# Reading an antibody's interface with the toxin HicA

The starting design is an antibody Fv that sits over a helix and the neighboring loops and strands of HicA, a toxin from the Microgenomates group. All structures and binding changes here come from a computational model that judges predicted interfaces; none is measured.

Target: MSKLPFLKSREVLSLLFACGFEKVCTTGSHIRLRKGKHLVTVAFHSKGSIPVGTLKSIIRQSGLTQEEFFKRKP

Starting design: VH: QVQLQESGPGLVKPSQTLSLTCSFSGFSFDDLDYYWGWIRQPSGKGLEWLATIFVVDITAYNPSLKSRLTISKDTSKNQVSLKITSVTAADTAVYFCARFKSGYPKYWGQGTLVTVSS VL: DIQMTQSTSSLSASVGDRVTITCRASQRISKNLAWYQQKPGKAVKLLIYYASRLQSGVPSRFSGSGSGTDYTLTISSLQQEDFATYFCQQYYTRSWTFGQGTKLEIK

Predicted starting complex, target first:
Amino acid sequence: MSKLPFLKSREVLSLLFACGFEKVCTTGSHIRLRKGKHLVTVAFHSKGSIPVGTLKSIIRQSGLTQEEFFKRKP
Amino acid sequence: QVQLQESGPGLVKPSQTLSLTCSFSGFSFDDLDYYWGWIRQPSGKGLEWLATIFVVDITAYNPSLKSRLTISKDTSKNQVSLKITSVTAADTAVYFCARFKSGYPKYWGQGTLVTVSS
Amino acid sequence: DIQMTQSTSSLSASVGDRVTITCRASQRISKNLAWYQQKPGKAVKLLIYYASRLQSGVPSRFSGSGSGTDYTLTISSLQQEDFATYFCQQYYTRSWTFGQGTKLEIK
Repeated sequence: MSKLPFLKSREVLSLLFACGFEKVCTTGSHIRLRKGKHLVTVAFHSKGSIPVGTLKSIIRQSGLTQEEFFKRKP
Repeated sequence: QVQLQESGPGLVKPSQTLSLTCSFSGFSFDDLDYYWGWIRQPSGKGLEWLATIFVVDITAYNPSLKSRLTISKDTSKNQVSLKITSVTAADTAVYFCARFKSGYPKYWGQGTLVTVSS
Repeated sequence: DIQMTQSTSSLSASVGDRVTITCRASQRISKNLAWYQQKPGKAVKLLIYYASRLQSGVPSRFSGSGSGTDYTLTISSLQQEDFATYFCQQYYTRSWTFGQGTKLEIK
């Protein structure tokens, strides 16, 4: 069971962009992204980290594994 | 106007660490889908992505080189740096810094040649 | 990793010709593909992103198409300044890879 890091919404968006997601539209604080058939919505907030459950849901909606989403130096 | 300028040593001896710096200007941090990285082109060969770094210090590395690469940034100086350890002649290349959007390098520097030679 | 193959390493054409350069991915990449122009002594220039979207400032004679694994860059009427090497690049995964390049020589 891997631990997910605490990430701000800006950091989550940056990782999604690096994975090839593209911003489709913004409605209020909600930013919608698409990659192929996958749609992901991220609520943008200037403070605090995204709750871990919300981050897991975002990764799931993206169709990426946690490893693909966080691809890091070993 | 987004501008990128690479700075490097020109010549490095085998087994040493290659250090590169990219200075940039004309950039707004309000744009969430931009970040920086490095790409190289060995003489007579294709382009090879090396590493990227985001404003938020999240990094990614080319898996084939990842044990030798370190990317870092200094936001106060608008600089991004790359280190490559234990260099060999195979690391001789033109090194480009670039500003990435959504996974593609949109703005490129002119490149700096680094030669690894005894 | 996803391999990008440009089967033609070099091709020659005359000013005014229609030129097509191809790129094949080793798996489907959902149009997450970009095209670049490289000239000696110049910064690399982005031409096309998302397979078919023209980057600002790029002449309209450049266009891109394709889906799945097969992608093309087309120059509708070749100009003298289009002598260059052209690369494709996938950004479907975070292990971004480039094609080997196609050198376009003007007769």

Numbering is sequential along each chain. Binder residues are marked VH or VL, and all others belong to HicA. VH covers the helix from Arg10 to Ala18, while VL reaches Ala18, Glu22, Lys35 and the stretch around Lys71. Each variant is compared with its parent, the best design so far.

## Heavy-chain loops and the helix around Phe17

The first variant changes VH tyrosine 61 to aspartate and VH serine 102 to valine. The tyrosine rests against Lys73, and the serine grazes Phe17, Gly20 and Phe21. The pair underperforms the parent in silico. No reliable binding pose emerges, so contacts cannot explain why.

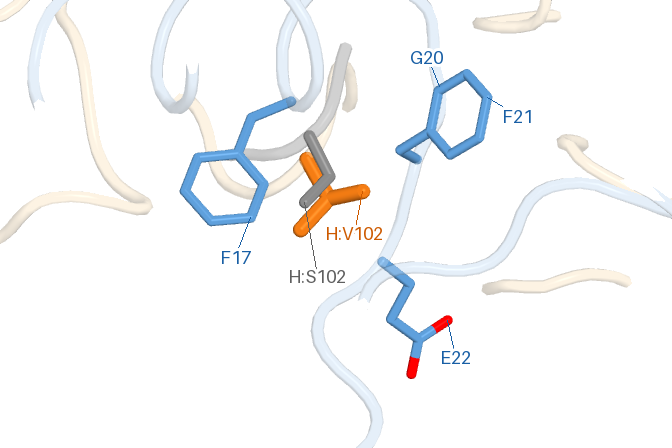
VH serine 102 to valine, with the old side chain gray, the new one orange, and target Phe17, Gly20, Phe21 and Glu22 blue. In every panel, a dashed line is a polar contact in that particular model; the discussion ignores those that don't recur across predictions.

Next, VH serine 102 to asparagine comes with VL asparagine 32 to aspartate, at a position that brushes Gly20 and Lys35. This variant also underperforms in silico. The model cannot place it with confidence, leaving the cause open.

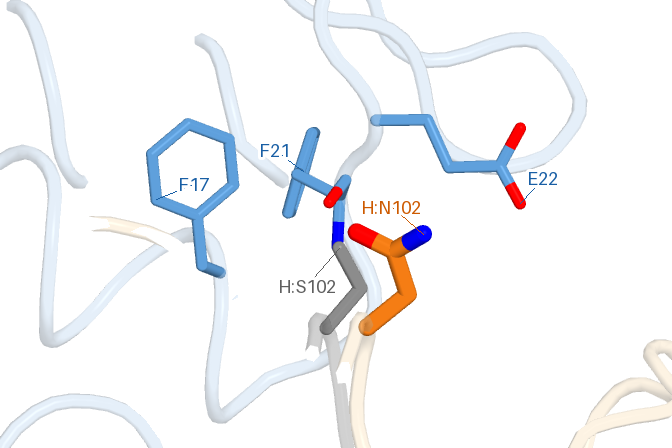
VH serine 102 to asparagine, beside target Phe17, Phe21 and Glu22.

VH aspartate 33 to glutamate lengthens a side chain lying against Phe17, while VL tryptophan 96 to tyrosine shrinks a ring on Ala18. The result far outperforms the parent in silico, and both substitutions are carried forward. VH Glu33 reaches Lys23 as well as Phe17, and VL Tyr96 hydrogen-bonds to the Ala18 backbone. Elsewhere, VH Leu32 gains Leu13 and Phe17, and VL Tyr91 settles on Gly20. Longer reach and a new hydroxyl may seat the Fv more snugly, though their contributions cannot be separated.

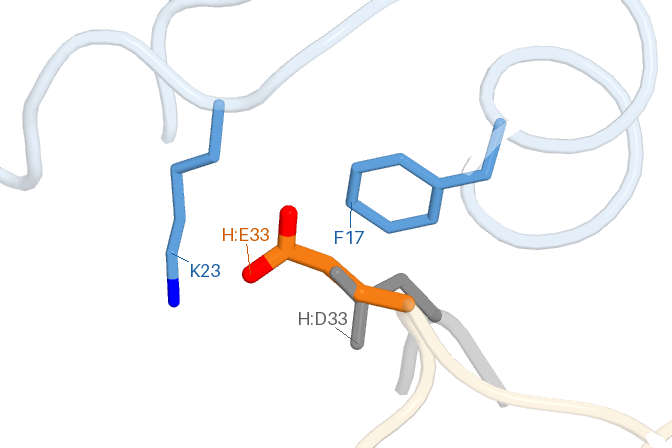
VH aspartate 33 to glutamate, with target Phe17 and Lys23.

Along the helix, VH valine 56 to tyrosine is paired with VH isoleucine 58 to glutamate. The valine touches Arg10 and Glu11, the isoleucine Glu11 and Leu15. In silico the variant matches the parent, which stays. The tyrosine lies against Glu11 and Ser14 and hydrogen-bonds to the Glu11 backbone, while the glutamate keeps only Leu15. Either this edge is tolerant, or a gain and a loss cancel.

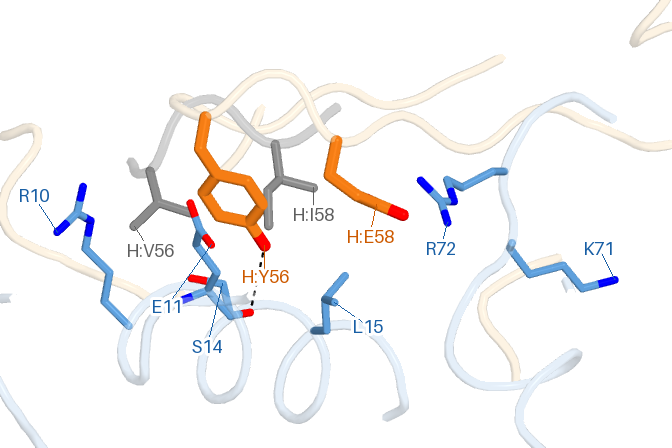
VH valine 56 to tyrosine and isoleucine 58 to glutamate, near target Arg10, Glu11, Ser14 and Leu15.

## The Gly20 loop and the neighboring helix

Another variant takes VH glutamate 33 to tryptophan and VL asparagine 32 to tryptophan. The glutamate contacts Phe17 and Lys23; the asparagine touches Lys35 and hydrogen-bonds to the Gly20 backbone. It underperforms by a wide margin in silico, with no dependable pose. Two large rings may be more than these sites can hold.

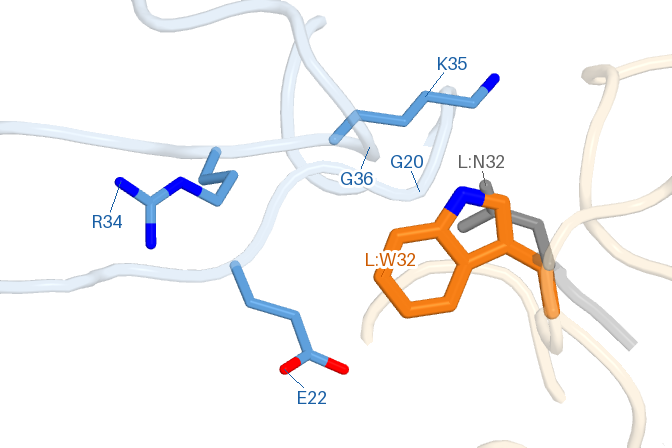
VL asparagine 32 to tryptophan, among target Gly20, Glu22 and Lys35.

VH phenylalanine 54 to serine removes a ring from Ser14 and Ala18, and VL tyrosine 91 to leucine removes one from Gly20. Together they underperform in silico. The serine hydrogen-bonds to Ser14, but the leucine only skims Lys35. VL Tyr92 loses its packing against Lys35 and VL Arg94 leaves Leu15, suggesting a loosened light-chain loop that new contacts at Gly20 and Gly36 do not offset.

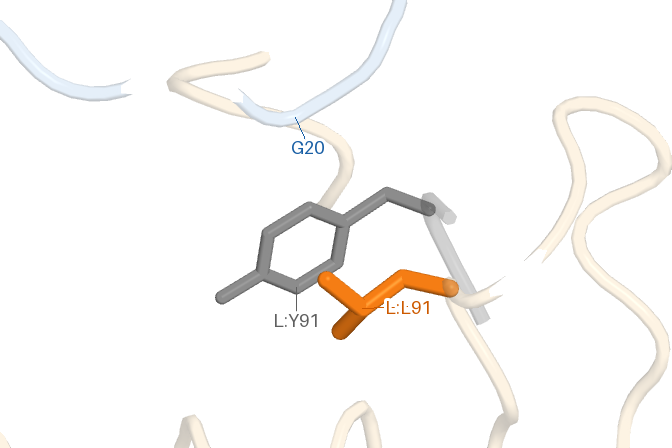
VL tyrosine 91 to leucine, beside target Gly20.

VL arginine 53 to isoleucine replaces the salt-bridge partner of Glu22, while VL tyrosine 91 to arginine replaces the ring on Gly20. In silico, the combination underperforms heavily. The isoleucine makes no lasting contact, although the new arginine takes over the salt bridge and hydrogen-bonds to the Gly20 backbone. Packing on Lys35 and Leu15 is again lost, which may outweigh those polar gains.

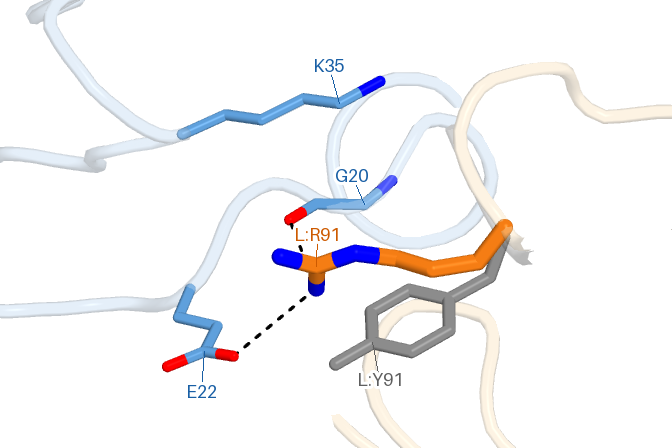
VL tyrosine 91 to arginine, with target Gly20, Glu22 and Lys35.

VH phenylalanine 54 to threonine revisits the ring on Ser14 and Ala18, alongside VH tyrosine 61 to histidine, where this parent has no stable contact. The variant outperforms in silico and becomes the parent. The threonine hydrogen-bonds to Ser14, and the histidine lightly touches Lys71. A small hydroxyl side chain plausibly suits Ser14. Serine made that bond too, so its different result may reflect the accompanying substitutions or threonine's extra methyl group.

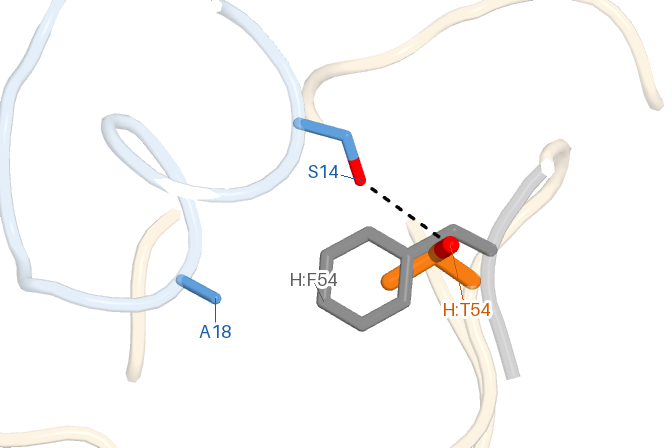
VH phenylalanine 54 to threonine, with target Ser14 and Ala18.

Two charge changes follow: VH glutamate 33 to lysine, against Phe17, and VL asparagine 32 to aspartate, against Lys35. They underperform sharply in silico. The lysine keeps Phe17, but the aspartate hardly reaches Lys35, and other contacts with Glu11, Gly20 and Lys35 disappear. A positive charge near Lys23 may be unwelcome, and an acid near Lys35 does not guarantee a salt bridge.

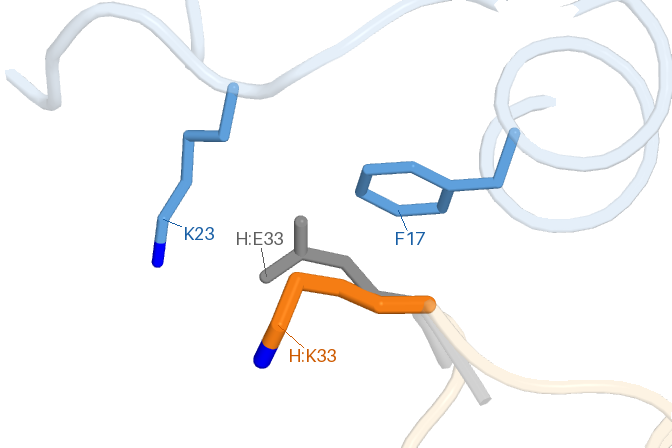
VH glutamate 33 to lysine, near target Phe17 and Lys23.

## The central patch at Phe17 and Ala18

VH leucine 32 to methionine alters the residue covering Arg10, Leu13 and Phe17. With it comes VH serine 102 to threonine, where the serine now hydrogen-bonds to the Phe21 backbone. The outcome is level in silico, and the parent is retained. Methionine adds Ser14, threonine trades the hydrogen bond for contact with Phe17, and VH Glu33 bonds to the Lys23 backbone. These conservative changes seem to amount to an even exchange.

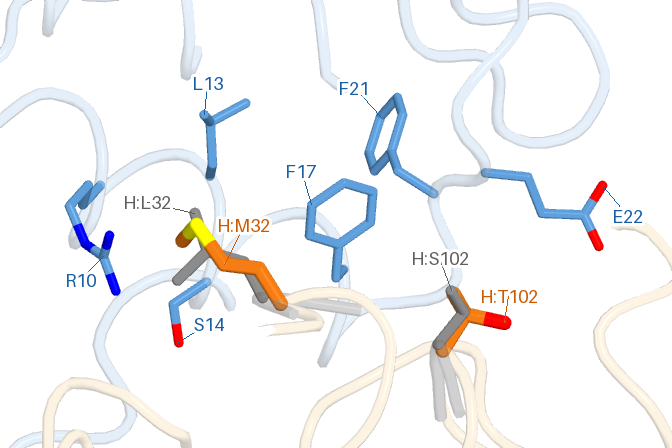
VH leucine 32 to methionine and serine 102 to threonine, with target Arg10, Leu13, Ser14, Phe17 and Phe21.

VH glycine 103 to phenylalanine adds a ring where the loop just meets Phe17 and Ala18, while VL tyrosine 91 to threonine takes one off Gly20. This variant greatly underperforms in silico. The pose shifts, with the phenylalanine on Cys19 and Gly20 and the threonine making no steady contact. The Glu22 salt bridge and Phe21 hydrogen bond break, and VL Arg94 approaches the similarly charged Lys71. The added bulk may pry the interface out of place.

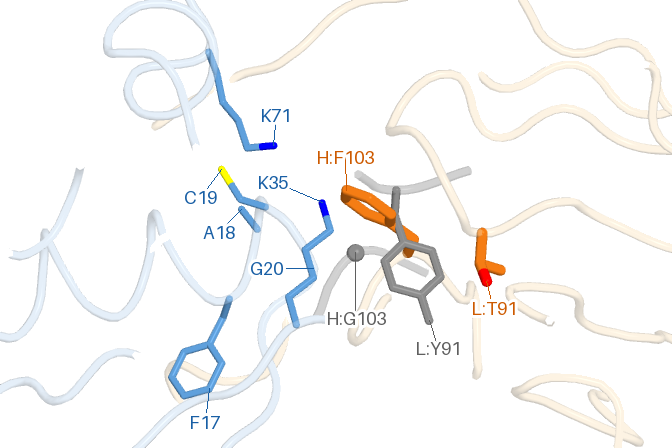
VH glycine 103 to phenylalanine and VL tyrosine 91 to threonine, around target Phe17, Ala18, Cys19 and Gly20.

At the same sites, VH glycine 103 to valine joins VL tyrosine 91 to lysine. The parent again far outperforms the variant in silico. The Fv moves, putting the valine on Pro74 and the lysine at the Arg72 backbone, while hydrogen bonds to Phe21 and Lys35 vanish. The original pose may need glycine's small size, although both tests also remove the tyrosine.

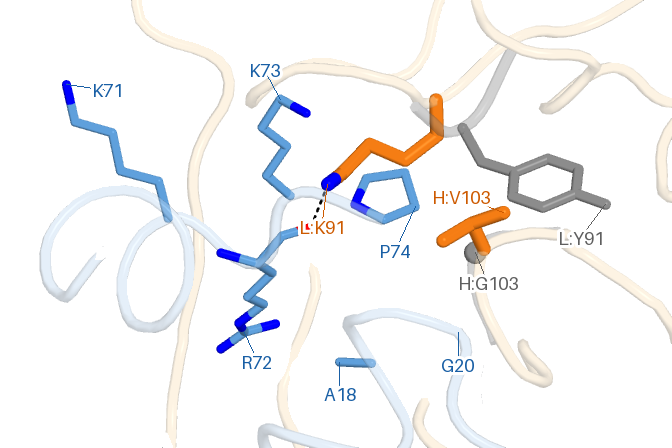
VH glycine 103 to valine and VL tyrosine 91 to lysine, with the old binder laid onto the new pose near target Ala18, Gly20, Arg72 and Pro74.

VH glutamate 33 to aspartate restores the starting residue beside Phe17, and VH tyrosine 35 to lysine replaces a ring on Ala18. In silico this pair underperforms severely and yields no trustworthy pose. A charge against alanine's methyl group could be costly, but the shorter acid may contribute.

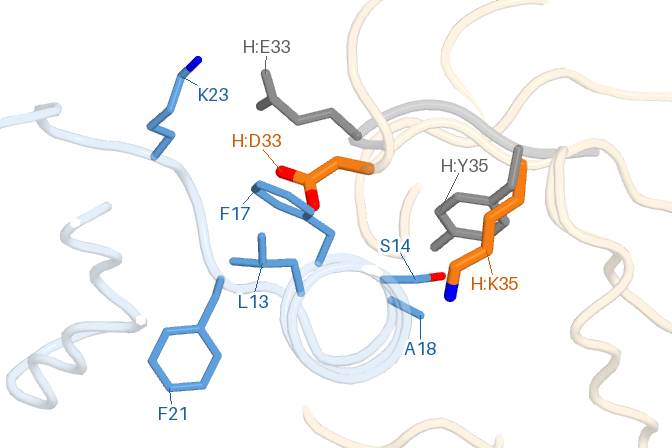
VH glutamate 33 to aspartate and tyrosine 35 to lysine, laid onto the parent's pose near target Phe17, Ala18 and Lys23.

## From Lys35 across Gly20 to Lys71

VL tyrosine 92 to lysine is combined with VL arginine 94 to threonine. The tyrosine lies against Lys35 and Leu64. The arginine spans Leu15, Ala18, Cys19 and Lys71 and hydrogen-bonds to the backbones of Phe69 and Phe70. The variant underperforms in silico. In a shifted pose, the lysine keeps just its backbone hydrogen bond to Lys35, and the threonine touches only Cys19. Both seem to give up useful packing.

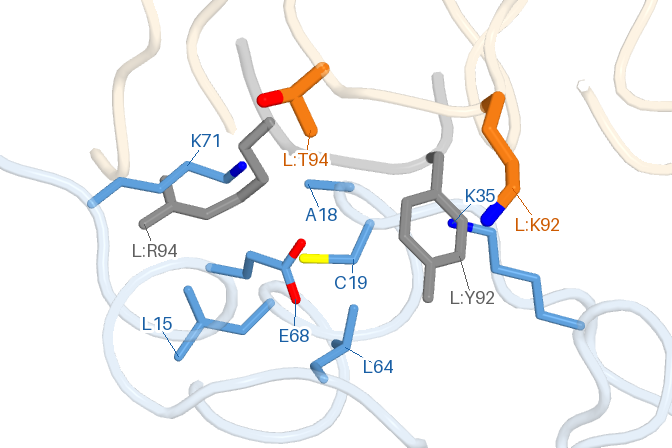
VL tyrosine 92 to lysine and arginine 94 to threonine, with target Leu15, Cys19, Lys35, Leu64 and Lys71.

VH tyrosine 35 to phenylalanine removes a hydroxyl from the ring on Ala18, while VH serine 102 to histidine replaces the residue bonded to Phe21. This pair outperforms in silico and is carried forward. The phenylalanine keeps Ala18, and the histidine lies against Phe17 and Glu22, its backbone hydrogen-bonding to that of Gly20. Histidine's flat ring may cover this patch better than valine, asparagine or threonine, though losing the tyrosine hydroxyl could also help.

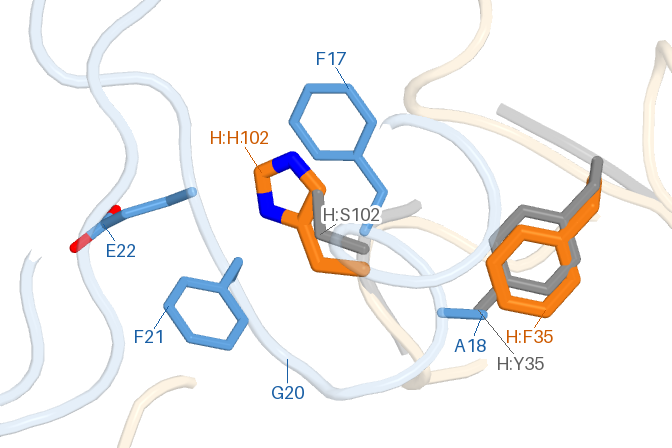
VH serine 102 to histidine and tyrosine 35 to phenylalanine, with target Phe17, Ala18, Gly20 and Glu22.

VL asparagine 32 to methionine accompanies VL arginine 94 to methionine. The asparagine touches Gly20 and hydrogen-bonds to Lys35, while the arginine stretches from Leu15 to Lys71 and bonds to the Phe69 backbone. In silico, the variant underperforms. VL Met32 still touches Gly20 and Lys35, and VL Met94 keeps Ala18 and Cys19, but both hydrogen bonds are gone, as is the one from VH His102 to Gly20. Methionine apparently supplies length without the polar tip these sites use.

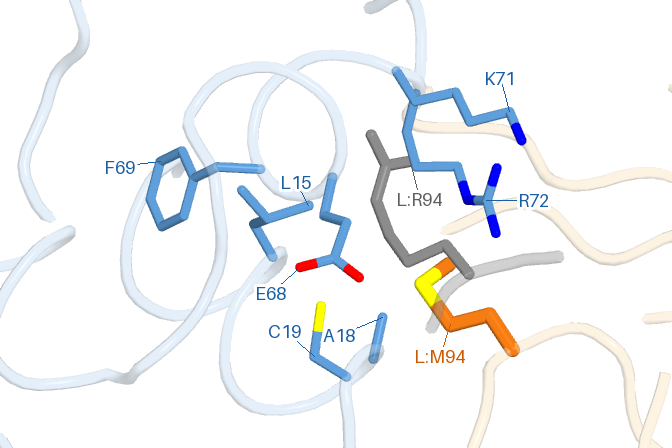
VL arginine 94 to methionine, among target Leu15, Ala18, Cys19, Phe69 and Lys71.

## What HicA wants from a binder

The best design carries VH Glu33, Phe35, Thr54, His61 and His102, plus VL Tyr96. It far outperforms the start in silico, with a confidently predicted interface.

Final design: VH: QVQLQESGPGLVKPSQTLSLTCSFSGFSFDDLEYFWGWIRQPSGKGLEWLATITVVDITAHNPSLKSRLTISKDTSKNQVSLKITSVTAADTAVYFCARFKHGYPKYWGQGTLVTVSS VL: DIQMTQSTSSLSASVGDRVTITCRASQRISKNLAWYQQKPGKAVKLLIYYASRLQSGVPSRFSGSGSGTDYTLTISSLQQEDFATYFCQQYYTRSYTFGQGTKLEIK

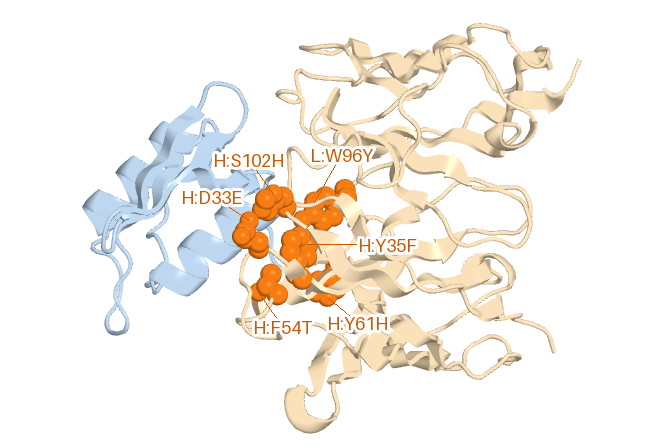
The final complex, with the target pale blue, the binder pale orange, and side chains that differ from the start as orange spheres.

The predictions favor nonpolar cover on the helix: leucine or methionine at VH 32 over Leu13 and Phe17, and an aromatic ring at VH 35 over Ala18. Around these they favor glutamate at VH 33, threonine at VH 54 for Ser14, and hydrogen bonds to the target backbone from VH His102 and VL Tyr96. VH 56 and 58 appear more tolerant.

On the light chain, the model prefers neutral, polar VL Asn32, the rings of VL Tyr91 and Tyr92 against Gly20 and Lys35, VL Arg53 paired with Glu22, and the long VL Arg94 reaching the Phe69 backbone.

Because substitutions came in pairs, these single-position preferences remain inferences. Within that limit, the predictions argue against bulk at VH 103, lysine at VH 33 or 35, and trading away the light chain's packing around Gly20 and Lys35, even for a new polar contact.